# Designing an antibody against a dinitrogenase cofactor biosynthesis protein

The binder, an antibody Fv, covers two helical stretches and the loop residues beside them, a surface that mixes small hydrophobic side chains with polar and charged ones. This surface belongs to a dinitrogenase iron-molybdenum cofactor biosynthesis domain-containing protein from Desulfurobacteriaceae.

Target sequence: MKIAVPVTEDKRETEVTEFGRAPFFAIIEENNVRFVKNPGSEASSGAGVKASQFIINEGVEKVILKKPAGPHASSALEQAGIKVEIREGLKTLNEIF

Starting design: VH: QVQLQQSGPRLVRPSQTLSLTCAISGDSISRRLSISSWIRQSPSRGLEWLGRTTYGSSWKNYYAVSVKSRITVNPDTSRNQFTLQLNSVTPEDTALYYCARSNLRLSFFGGLPYWGQGTLVTVSS VL: QSALTQPASVSGSPGQSITISCTGTSSDIGGLDLVSWYQQHPDKAPKVLLYDVDERASGVSSRFSGSKSGNTASLTISGLQAEDQADYHCSSSADPDEAVFGGGTKLTVL

Backbone model:
């Protein structure tokens, strides 16, 4: 299962942040992690829309968030059949392992 | 080459149900990330989006508030088509009806590149 | 639901540039980049020109461009040609569950 997590830095010790404007996504496949820049982070508008389009195009199957994404991003992920798991209190990427 | 072919009655009596069909060739109705939509056009209201069915991991339907209580859009995977049902029609439902398709990879909230030929439906008072 | 406001008609001469406006609210246009433009010749289905404000659909001439400022999106047609005479419609997908269209603009090429 390919999982995406919005993060602040491109390293394993990174903090988790909000979906739309996160600088990076951590892409987790089995137990491997890679980091990719989020095109929504630098958007002048519509960050959540651009982030969700990127996630769809990456073939992501699940997103783990500390809080719900905005309404447009949430709708995009749902319509694309991407699972959204909300973990209240989630602070760092290491907590997911 | 994706093509959309519409069929259905041209005359419907008030209070009856309007039913239209959009047959798809060159693509599958159930291709993942597909969007299948109905739009109508009249001189008084211009283009009016009515609803869609979207396939991700399951089918999901979205309808315009103005018709939400009367409309159903259904995929038919065995015939590679989708349908519009609009209940309890009135003369205000007289319009040129279009089906249209898009794909979420192109742009999730973007435009509709594929359109049917249109079906003019008259609801006589 | 909000209607998007377009001028009823615009005109121009061959070779000129023209702009068609599409005005809504912050909830329809201003907050997001989810505007599309369609060209419709008589007795034909609409054809998508632009989506996401300024992205051209496949096969669409670079003479067609789009922009947005505040609550107004604009379609610009440069190097106007006779075949550009048509109706033009804007739409917004700012509501995640529902799309809306403008009233349409008739372009006449004189």
């Amino acid at each position: 299962m390919k999982i995406a997590v919005p993060v602040t830095e491109d390293k394993r010790e990174t903090e988790v942040t909000e979906f739309g404007r996160a600088p990076f996504f951590a892409i987790i496949e089995e137990n491997n992690v890679r980091f990719v820049k989020n095109p929504g982070s630098e958007a002048s508008s519509g960050a959540g829309v651009k982030a969700s389009q990127f996630i769809i195009n990456e073939g992501v199957e699940k997103v783990i968030l500390k809080k719900p994404a905005g309404p447009h991003a949430s709708s995009a992920l749902e319509q694309a059949g991407i699972k959204v798991e909300i973990r209240e209190g989630l602070k760092t990427l290491n907590e997911i392992f | 080459q994706v093509q959309l072919q519409q069929s259905g009655p041209r005359l419907v009596r008030p209070s009856q149900t309007l039913s239209l069909t959009c047959a798809i060739s060159g693509d599958s109705i159930s291709r993942r990330l597909s969007i299948s939509s109905w739009i109508r056009q009249s001189p008084s209201r211009g283009l009016e989006w009515l609803g869609r069915t979207t396939y991700g991991s399951s089918w999901k339907n979205y309808y315009a508030v103005s018709v939400k209580s009367r409309i159903t859009v259904n995929p038919d995977t065995s015939r590679n088509q989708f349908t519009l049902q609009l209940n309890s029609v009135t003369p205000e439902d007289t319009a040129l009806y279009y089906c249209a398709r898009s794909n979420l990879r192109l742009s999730f909230f973007g435009g509709l590149p594929y359109w049917g030929q249109g079906t003019l439906v008259t609801v006589s008072s | 639901q909000s209607a998007l406001t377009q001028p009823a008609s615009v005109s121009g001469s061959p070779g000129q540039s023209i702009t068609i406006s599409c005005t809504g609210t912050s909830s329809d246009i201003g907050g997001l980049d989810l505007v599309s433009w369609y060209q419709q010749h008589p007795d034909k289905a609409p054809k998508v020109l632009l989506y996401d404000v300024d992205e051209r659909a496949s096969g669409v001439s670079s003479r067609f461009s789009g922009s947005k400022s505040g609550n107004t999106a604009s379609l610009t047609i440069s190097g106007l040609q006779a075949e550009d005479q048509a109706d033009y419609h804007c739409s917004s997908s700012a509501d995640p569950d529902e799309a809306v269209f403008g009233g349409g603009t008739k372009l006449t090429v004189l």

Every structure and binding outcome here comes from computation, and none from experiment. Numbering runs sequentially along each chain. Residues marked heavy-chain or light-chain are the binder's, and all others are the target's. Each round makes replacements in the parent, the best design so far, and is compared with it.

## Round 1

Heavy-chain Leu104, in CDR-H3, rests against Gln79 and Ala80 while its backbone hydrogen-bonds to Gln53. What does Leu104Asp do?

Prediction: The variant is predicted to bind far worse and is dropped. It finds no reliable position on the target, probably because a short, charged side chain is costly to bury where leucine sits.

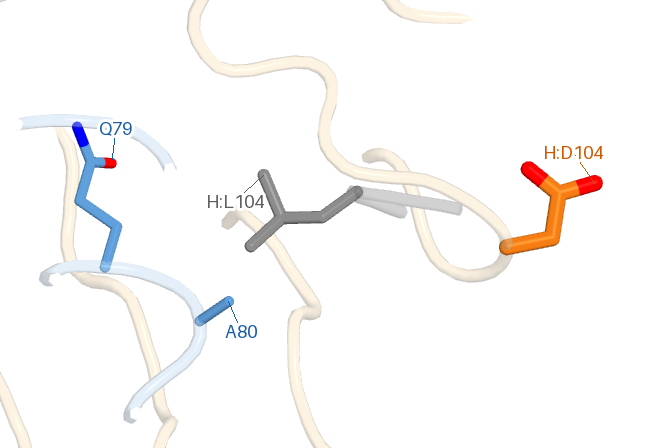
Heavy-chain Leu104Asp laid onto the parent's pose near Gln79 and Ala80, with the old side chain gray, the new one orange and target residues blue. Each close-up shows one of several predicted models, with close polar atoms joined by dashes; only those that persist from model to model count as bonds in the text.

## Round 2

Heavy-chain Thr54 grazes Gln79, heavy-chain Ser57 brushes Ala80 and Gly81, and heavy-chain Arg105 just reaches Gln53 and Asn57. What follows from Thr54Ser, Ser57Asp and Arg105Lys?

Prediction: Predicted binding is about level, so the parent stays. The serine still grazes Gln79, the aspartate meets Gly81 and forms a salt bridge with Lys83, and the lysine's backbone hydrogen-bonds to Asn57. These polar contacts may only repay the cost of displacing water.

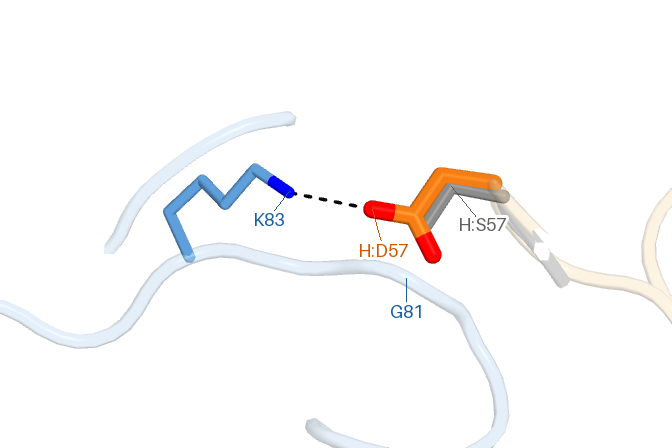
Heavy-chain Ser57Asp with Gly81 and Lys83.

## Round 3

Heavy-chain Phe109, in CDR-H3, lies against Val49, His72 and Ala76. How does Phe109Leu fare?

Prediction: It comes out ahead in the prediction and becomes the parent. The leucine makes no lasting target contact, while neighboring heavy-chain Phe108 trades Gln79 for Val49. A smaller side chain may give that adjacent ring room to settle.

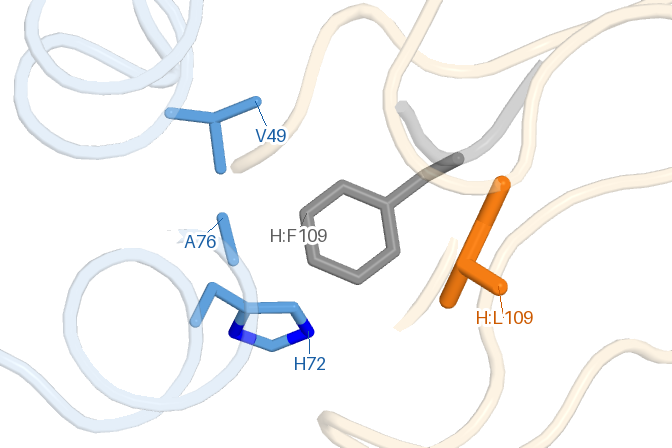
Heavy-chain Phe109Leu with Val49, His72 and Ala76.

## Round 4

Light-chain Leu32, in CDR-L1, leans on His72. What is the effect of Leu32Ile?

Prediction: This design is predicted to bind much more weakly and is set aside. Isoleucine leaves His72 and only skims Ser45 and Gly46. Heavy-chain Phe108 loses Val49, and light-chain Lys68 loses its hydrogen bond to Ser45. The two side chains are equal in size, so branching nearer the backbone is the likely problem.

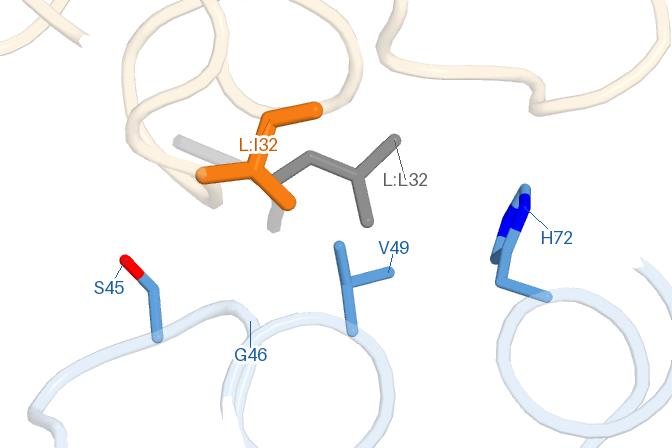
Light-chain Leu32Ile with Ser45, Gly46, Val49 and His72.

## Round 5

Heavy-chain Arg52 hydrogen-bonds to Gln79, and light-chain Pro96 sits against Pro71 and His72. What happens with heavy-chain Arg52Lys and light-chain Pro96Phe?

Prediction: The computed result is roughly a tie, and the parent is retained. Lysine keeps the Gln79 bond, plausibly because it too is a long donor. Phenylalanine has no steady partner, and light-chain Lys68 lets go of Ser45. The contacts do not explain why these losses cost so little.

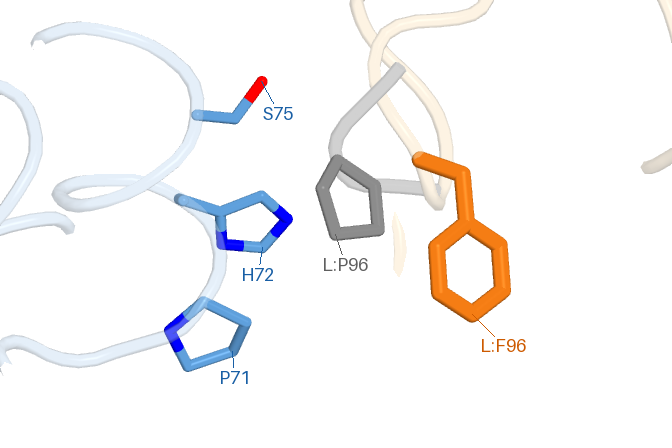
Light-chain Pro96Phe with Pro71, His72 and Ser75.

## Round 6

Heavy-chain Ser57 brushes Ala80 and Gly81, light-chain Gly31 shares a backbone hydrogen bond with Gly46, and light-chain Ala99 has no steady target contact. What do heavy-chain Ser57Thr and light-chain Gly31Ala and Ala99Leu bring?

Prediction: The variant is predicted to bind better, and all three replacements carry forward. Threonine settles against Gly81, alanine keeps the Gly46 bond, and leucine stays off the target. Added packing or a less flexible CDR-L1 could help, but no single replacement can be credited.

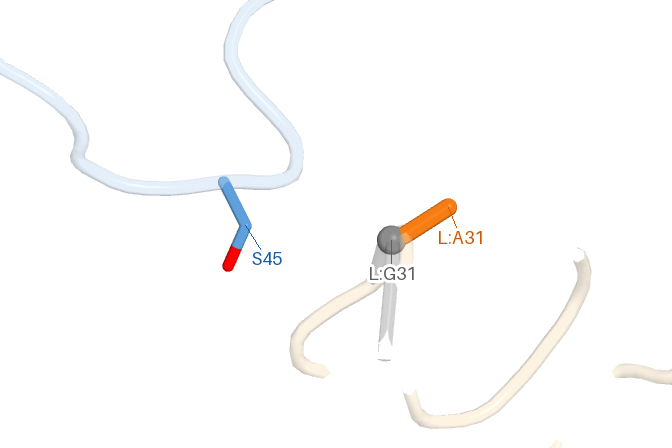
Light-chain Gly31Ala with Ser45.

## Round 7

Heavy-chain Thr54 grazes Gln79. Heavy-chain Arg105 now hydrogen-bonds to the Asn57 backbone and, through its own backbone, to Gln53. How do Thr54Tyr and Arg105His fare?

Prediction: They come out far behind in the prediction and are discarded. Tyrosine presses on Gln79 and histidine bonds to Asn57, but heavy-chain Arg52 and Tyr62 both lose Gln79, and light-chain Ala31 loses Gly46. The new tyrosine may crowd out Gln79's other partners, though the histidine could share the blame.

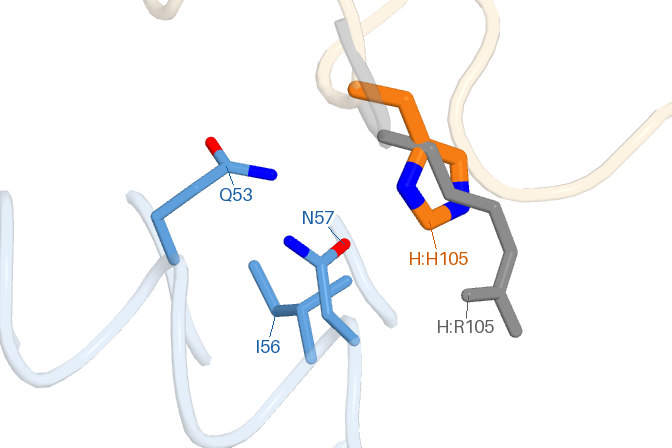
Heavy-chain Arg105His with Gln53, Ile56 and Asn57.

## Round 8

Heavy-chain Leu104 engages Gln53, Gln79 and Ala80, while light-chain Asp95 scarcely reaches His72. What comes of heavy-chain Leu104Glu with light-chain Asp95Asn?

Prediction: Binding is predicted to be far weaker, so the parent stands. Glutamate holds no steady contact, and asparagine skims His72 and Ser75. The binder shifts: heavy-chain Arg105 loses its bonds, and heavy-chain Phe108 leaves Val49 for Ile56, Gln79 and Ala80. As in round 1, an acid replacing this leucine is the likely cause.

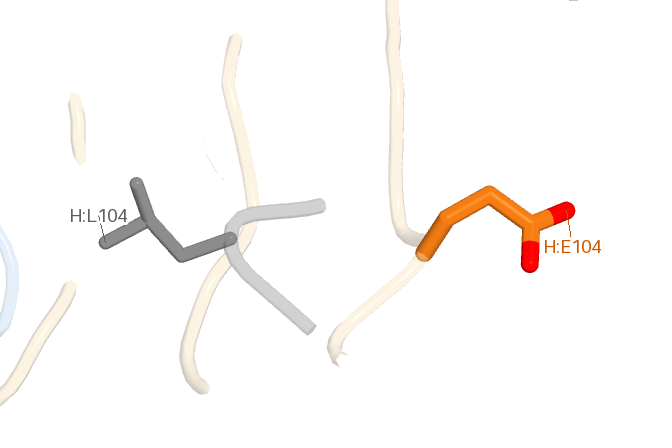
Heavy-chain Leu104Glu, with the parent laid onto the variant's pose.

## Round 9

Heavy-chain Thr54, in CDR-H2, makes only glancing contact with Gln79. What does Thr54Gln do?

Prediction: The variant is predicted to bind much worse and is not kept. The glutamine and light-chain Asp97 both hydrogen-bond to Gln79, and heavy-chain Phe108 gains Gln79 but loses Ser75. Heavy-chain Lys60 leaves Glu78, and light-chain Pro96 leaves Pro71. The new bonds seem to come at the expense of packing along this helix.

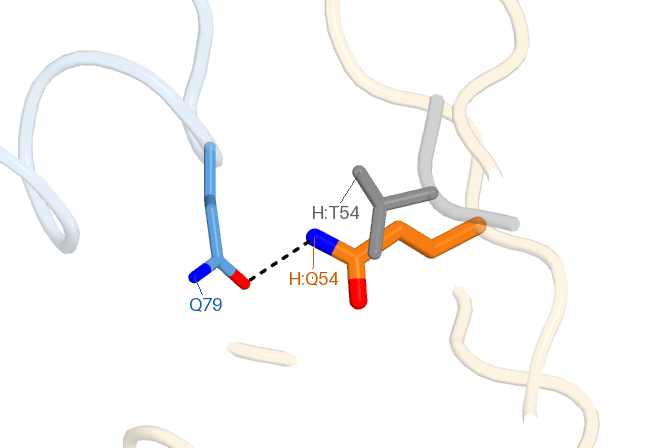
Heavy-chain Thr54Gln with Gln79.

## Round 10

Light-chain Ala31 bonds to Gly46, backbone to backbone. Light-chain Asp33 hydrogen-bonds to Ser45 and lies against Lys50 in a salt bridge. What follows from Ala31His and Asp33Gln?

Prediction: The pair falls far behind in the prediction, leaving the parent in place. Histidine finds no steady partner, and glutamine turns to His72, which light-chain Leu32 loses. Heavy-chain Phe108 gives up Gln53 and Ser75. Light-chain Asp52 takes over the Lys50 salt bridge, apparently without making up for the disrupted CDR-L1 contacts.

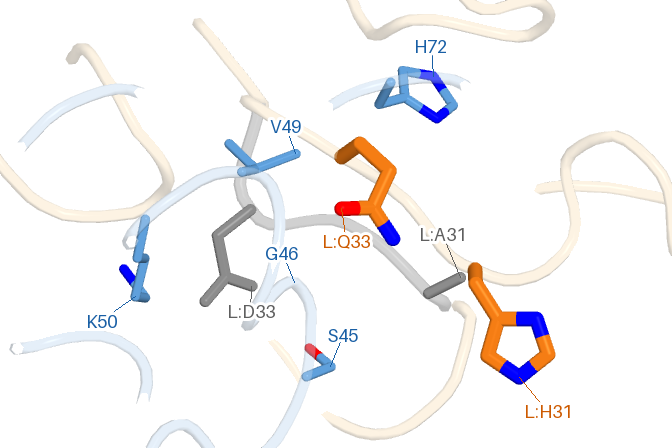
Light-chain Asp33Gln and Ala31His with Ser45, Gly46, Val49, Lys50 and His72.

## Round 11

Heavy-chain Arg105 bonds to Gln53 and Asn57, and light-chain Ser93 brushes His72. What happens with heavy-chain Arg105Glu and light-chain Ser93Leu?

Prediction: Much weaker binding is predicted, and neither is kept. Neither new residue holds on to the target. Heavy-chain Leu104 loses Gln79 and Ala80, and heavy-chain Phe108 loses Val49. The charge reversal may unsettle CDR-H3, although its effect cannot be separated from the leucine's.

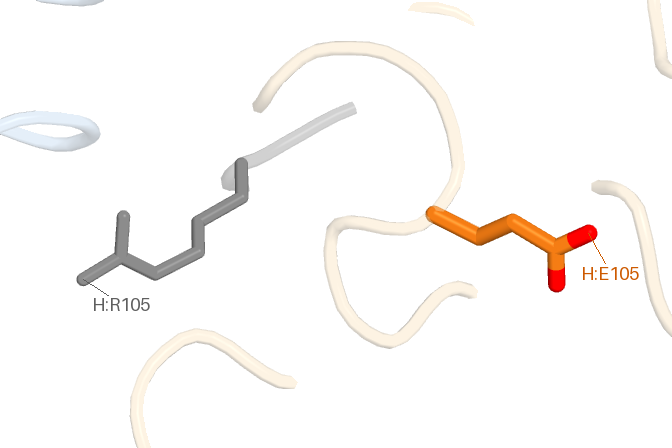
Heavy-chain Arg105Glu, with the parent laid onto the variant's pose.

## Round 12

Heavy-chain Arg105 bonds to Gln53 and Asn57, light-chain Leu32 leans on His72, and light-chain Asp97 hydrogen-bonds to Ser75. How do heavy-chain Arg105Lys and light-chain Leu32Ala and Asp97Asn fare?

Prediction: This combination is predicted to bind far worse and is dropped. Lysine rests on Asn57 and asparagine keeps the Ser75 bond, but alanine loses His72. Light-chain Asp33 loses its salt bridge, light-chain Pro96 leaves Pro71, and heavy-chain Phe108 leaves Ser75. Rounds 2 and 4 make the shortened leucine the leading suspect.

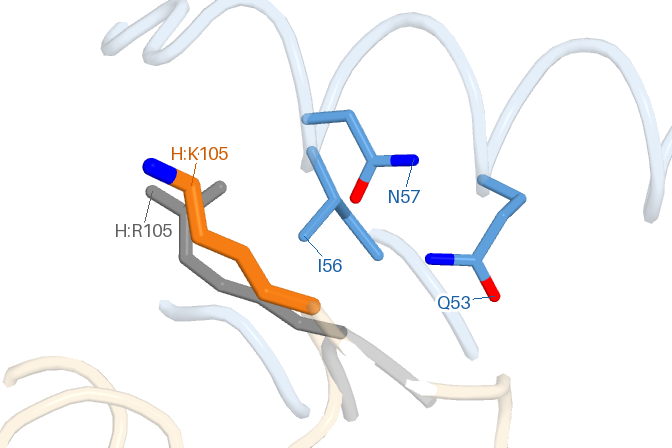
Heavy-chain Arg105Lys with Gln53, Ile56 and Asn57.

## Round 13

Heavy-chain Thr54 grazes Gln79, and light-chain Asp95 grazes His72. What do heavy-chain Thr54Val and light-chain Asp95Ser bring?

Prediction: The design is predicted to bind more tightly and becomes the parent. Valine fits against Gln79, serine still only skims His72, and heavy-chain Phe108 gains His72. Exchanging a hydroxyl for a methyl may improve packing with little added bulk, but removing the light-chain charge could also contribute.

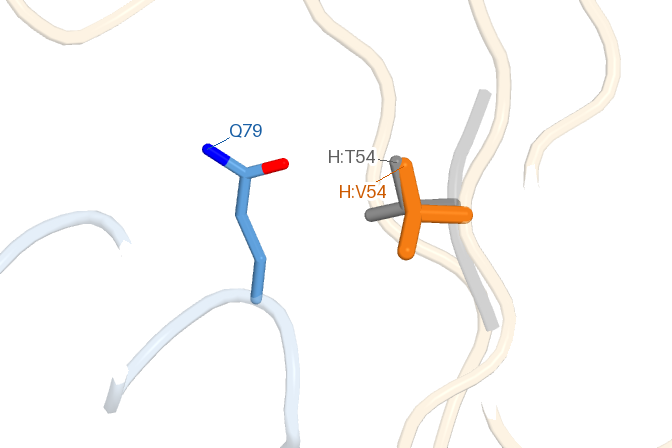
Heavy-chain Thr54Val with Gln79.

## Round 14

Heavy-chain Val54 rests on Gln79, heavy-chain Arg105 meets Gln53 and Asn57, and light-chain Pro96 contacts Pro71, His72 and Ser75. What comes of heavy-chain Val54Tyr and Arg105Ile with light-chain Pro96Leu?

Prediction: They come out far behind in the prediction, and the parent stays. Tyrosine lies against Gln79 and bonds to its backbone, isoleucine covers Val49, Ser52, Gln53 and Ile56, and leucine keeps only Pro71. The binder shifts, and heavy-chain Thr57, Lys60 and Leu104 lose Gly81, Glu78 and Gln53 respectively. The fresh contacts probably belong to a poorer overall fit.

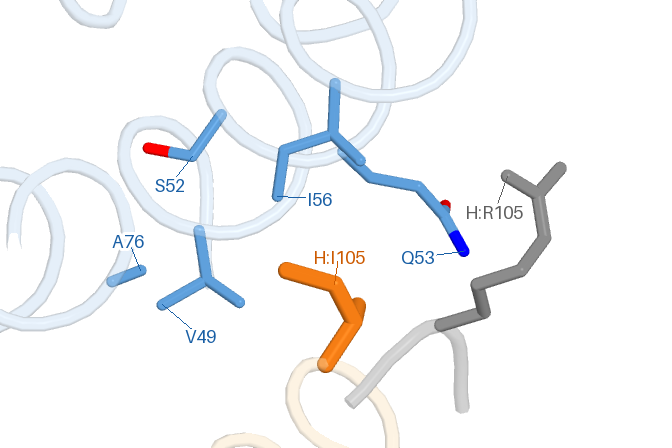
Heavy-chain Arg105Ile with Val49, Ser52, Gln53, Ile56 and Ala76, the parent laid onto the variant's pose.

## Round 15

Heavy-chain Arg105 meets Gln53 and Asn57, heavy-chain Ser107 brushes Gln53, and heavy-chain Leu112 has no steady target contact. What do Arg105Glu, Ser107Ile and Leu112Tyr do?

Prediction: The variant is predicted to bind much more weakly and is set aside. Glutamate merely grazes Gln53, isoleucine presses against it, and tyrosine stays off the target. Light-chain Ala31 and Lys68 lose their hydrogen bonds, and light-chain Asp33 loses its packing against Lys50. The charge reversal shared with round 11 is a plausible cause, though it is never tested alone.

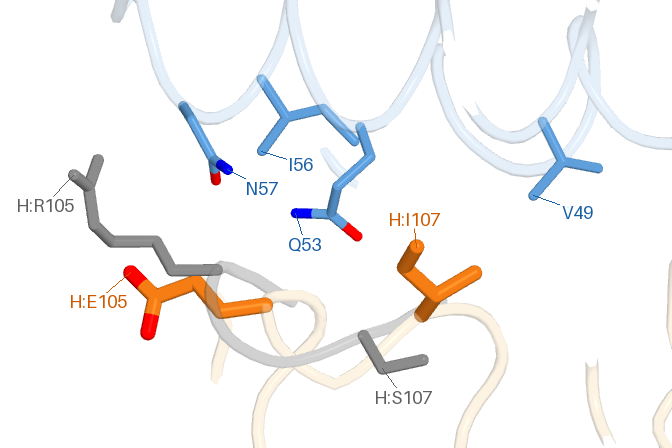
Heavy-chain Arg105Glu and Ser107Ile with Val49, Gln53, Ile56 and Asn57.

## The final design

The best design, from round 13, is predicted to bind far better than the start, with a confidently modelled interface. It carries heavy-chain Thr54Val, Ser57Thr and Phe109Leu, and light-chain Gly31Ala, Asp95Ser and Ala99Leu.

Final design: VH: QVQLQQSGPRLVRPSQTLSLTCAISGDSISRRLSISSWIRQSPSRGLEWLGRTVYGTSWKNYYAVSVKSRITVNPDTSRNQFTLQLNSVTPEDTALYYCARSNLRLSFLGGLPYWGQGTLVTVSS VL: QSALTQPASVSGSPGQSITISCTGTSSDIGALDLVSWYQQHPDKAPKVLLYDVDERASGVSSRFSGSKSGNTASLTISGLQAEDQADYHCSSSASPDELVFGGGTKLTVL

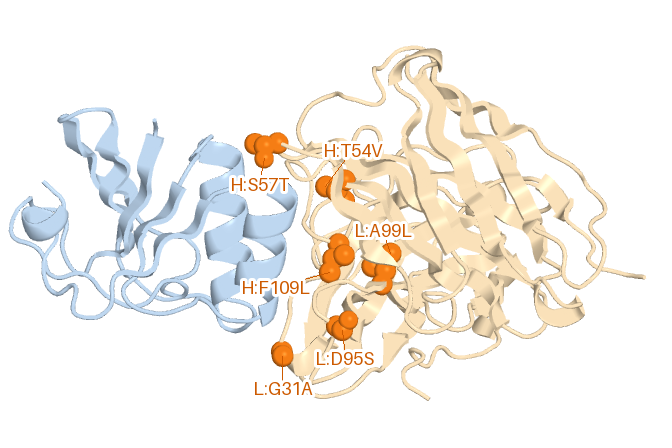
The final complex, with the target pale blue, the binder pale orange and side chains that differ from the start as orange spheres.

## What this target wants from a binder

The predictions favor a hydrophobic center: heavy-chain Leu104 against Gln79 and Ala80, and heavy-chain Phe108 across Val49, His72, Ser75 and Ala76, with both backbones bonded to Gln53. Beside them, they prefer leucine to phenylalanine at heavy-chain 109 and appear to suit a long, positive side chain at heavy-chain 105.

Around Gln79, they favor a hydrogen-bond donor at heavy-chain 52 and a compact residue such as valine at heavy-chain 54. Heavy-chain Leu33, Thr57, Lys60 and Tyr62 supply the surrounding packing. At the other side of the site, they favor light-chain Leu32 against His72, a small residue at light-chain 31 beside Gly46, and light-chain Asp33 paired with Ser45 and Lys50.

The predictions argue against acids at heavy-chain 104 and probably 105, long or bulky side chains at heavy-chain 54, and reshaping light-chain Leu32. Overall, they favor modest replacements that preserve the fit of both chains over new contacts that disturb it.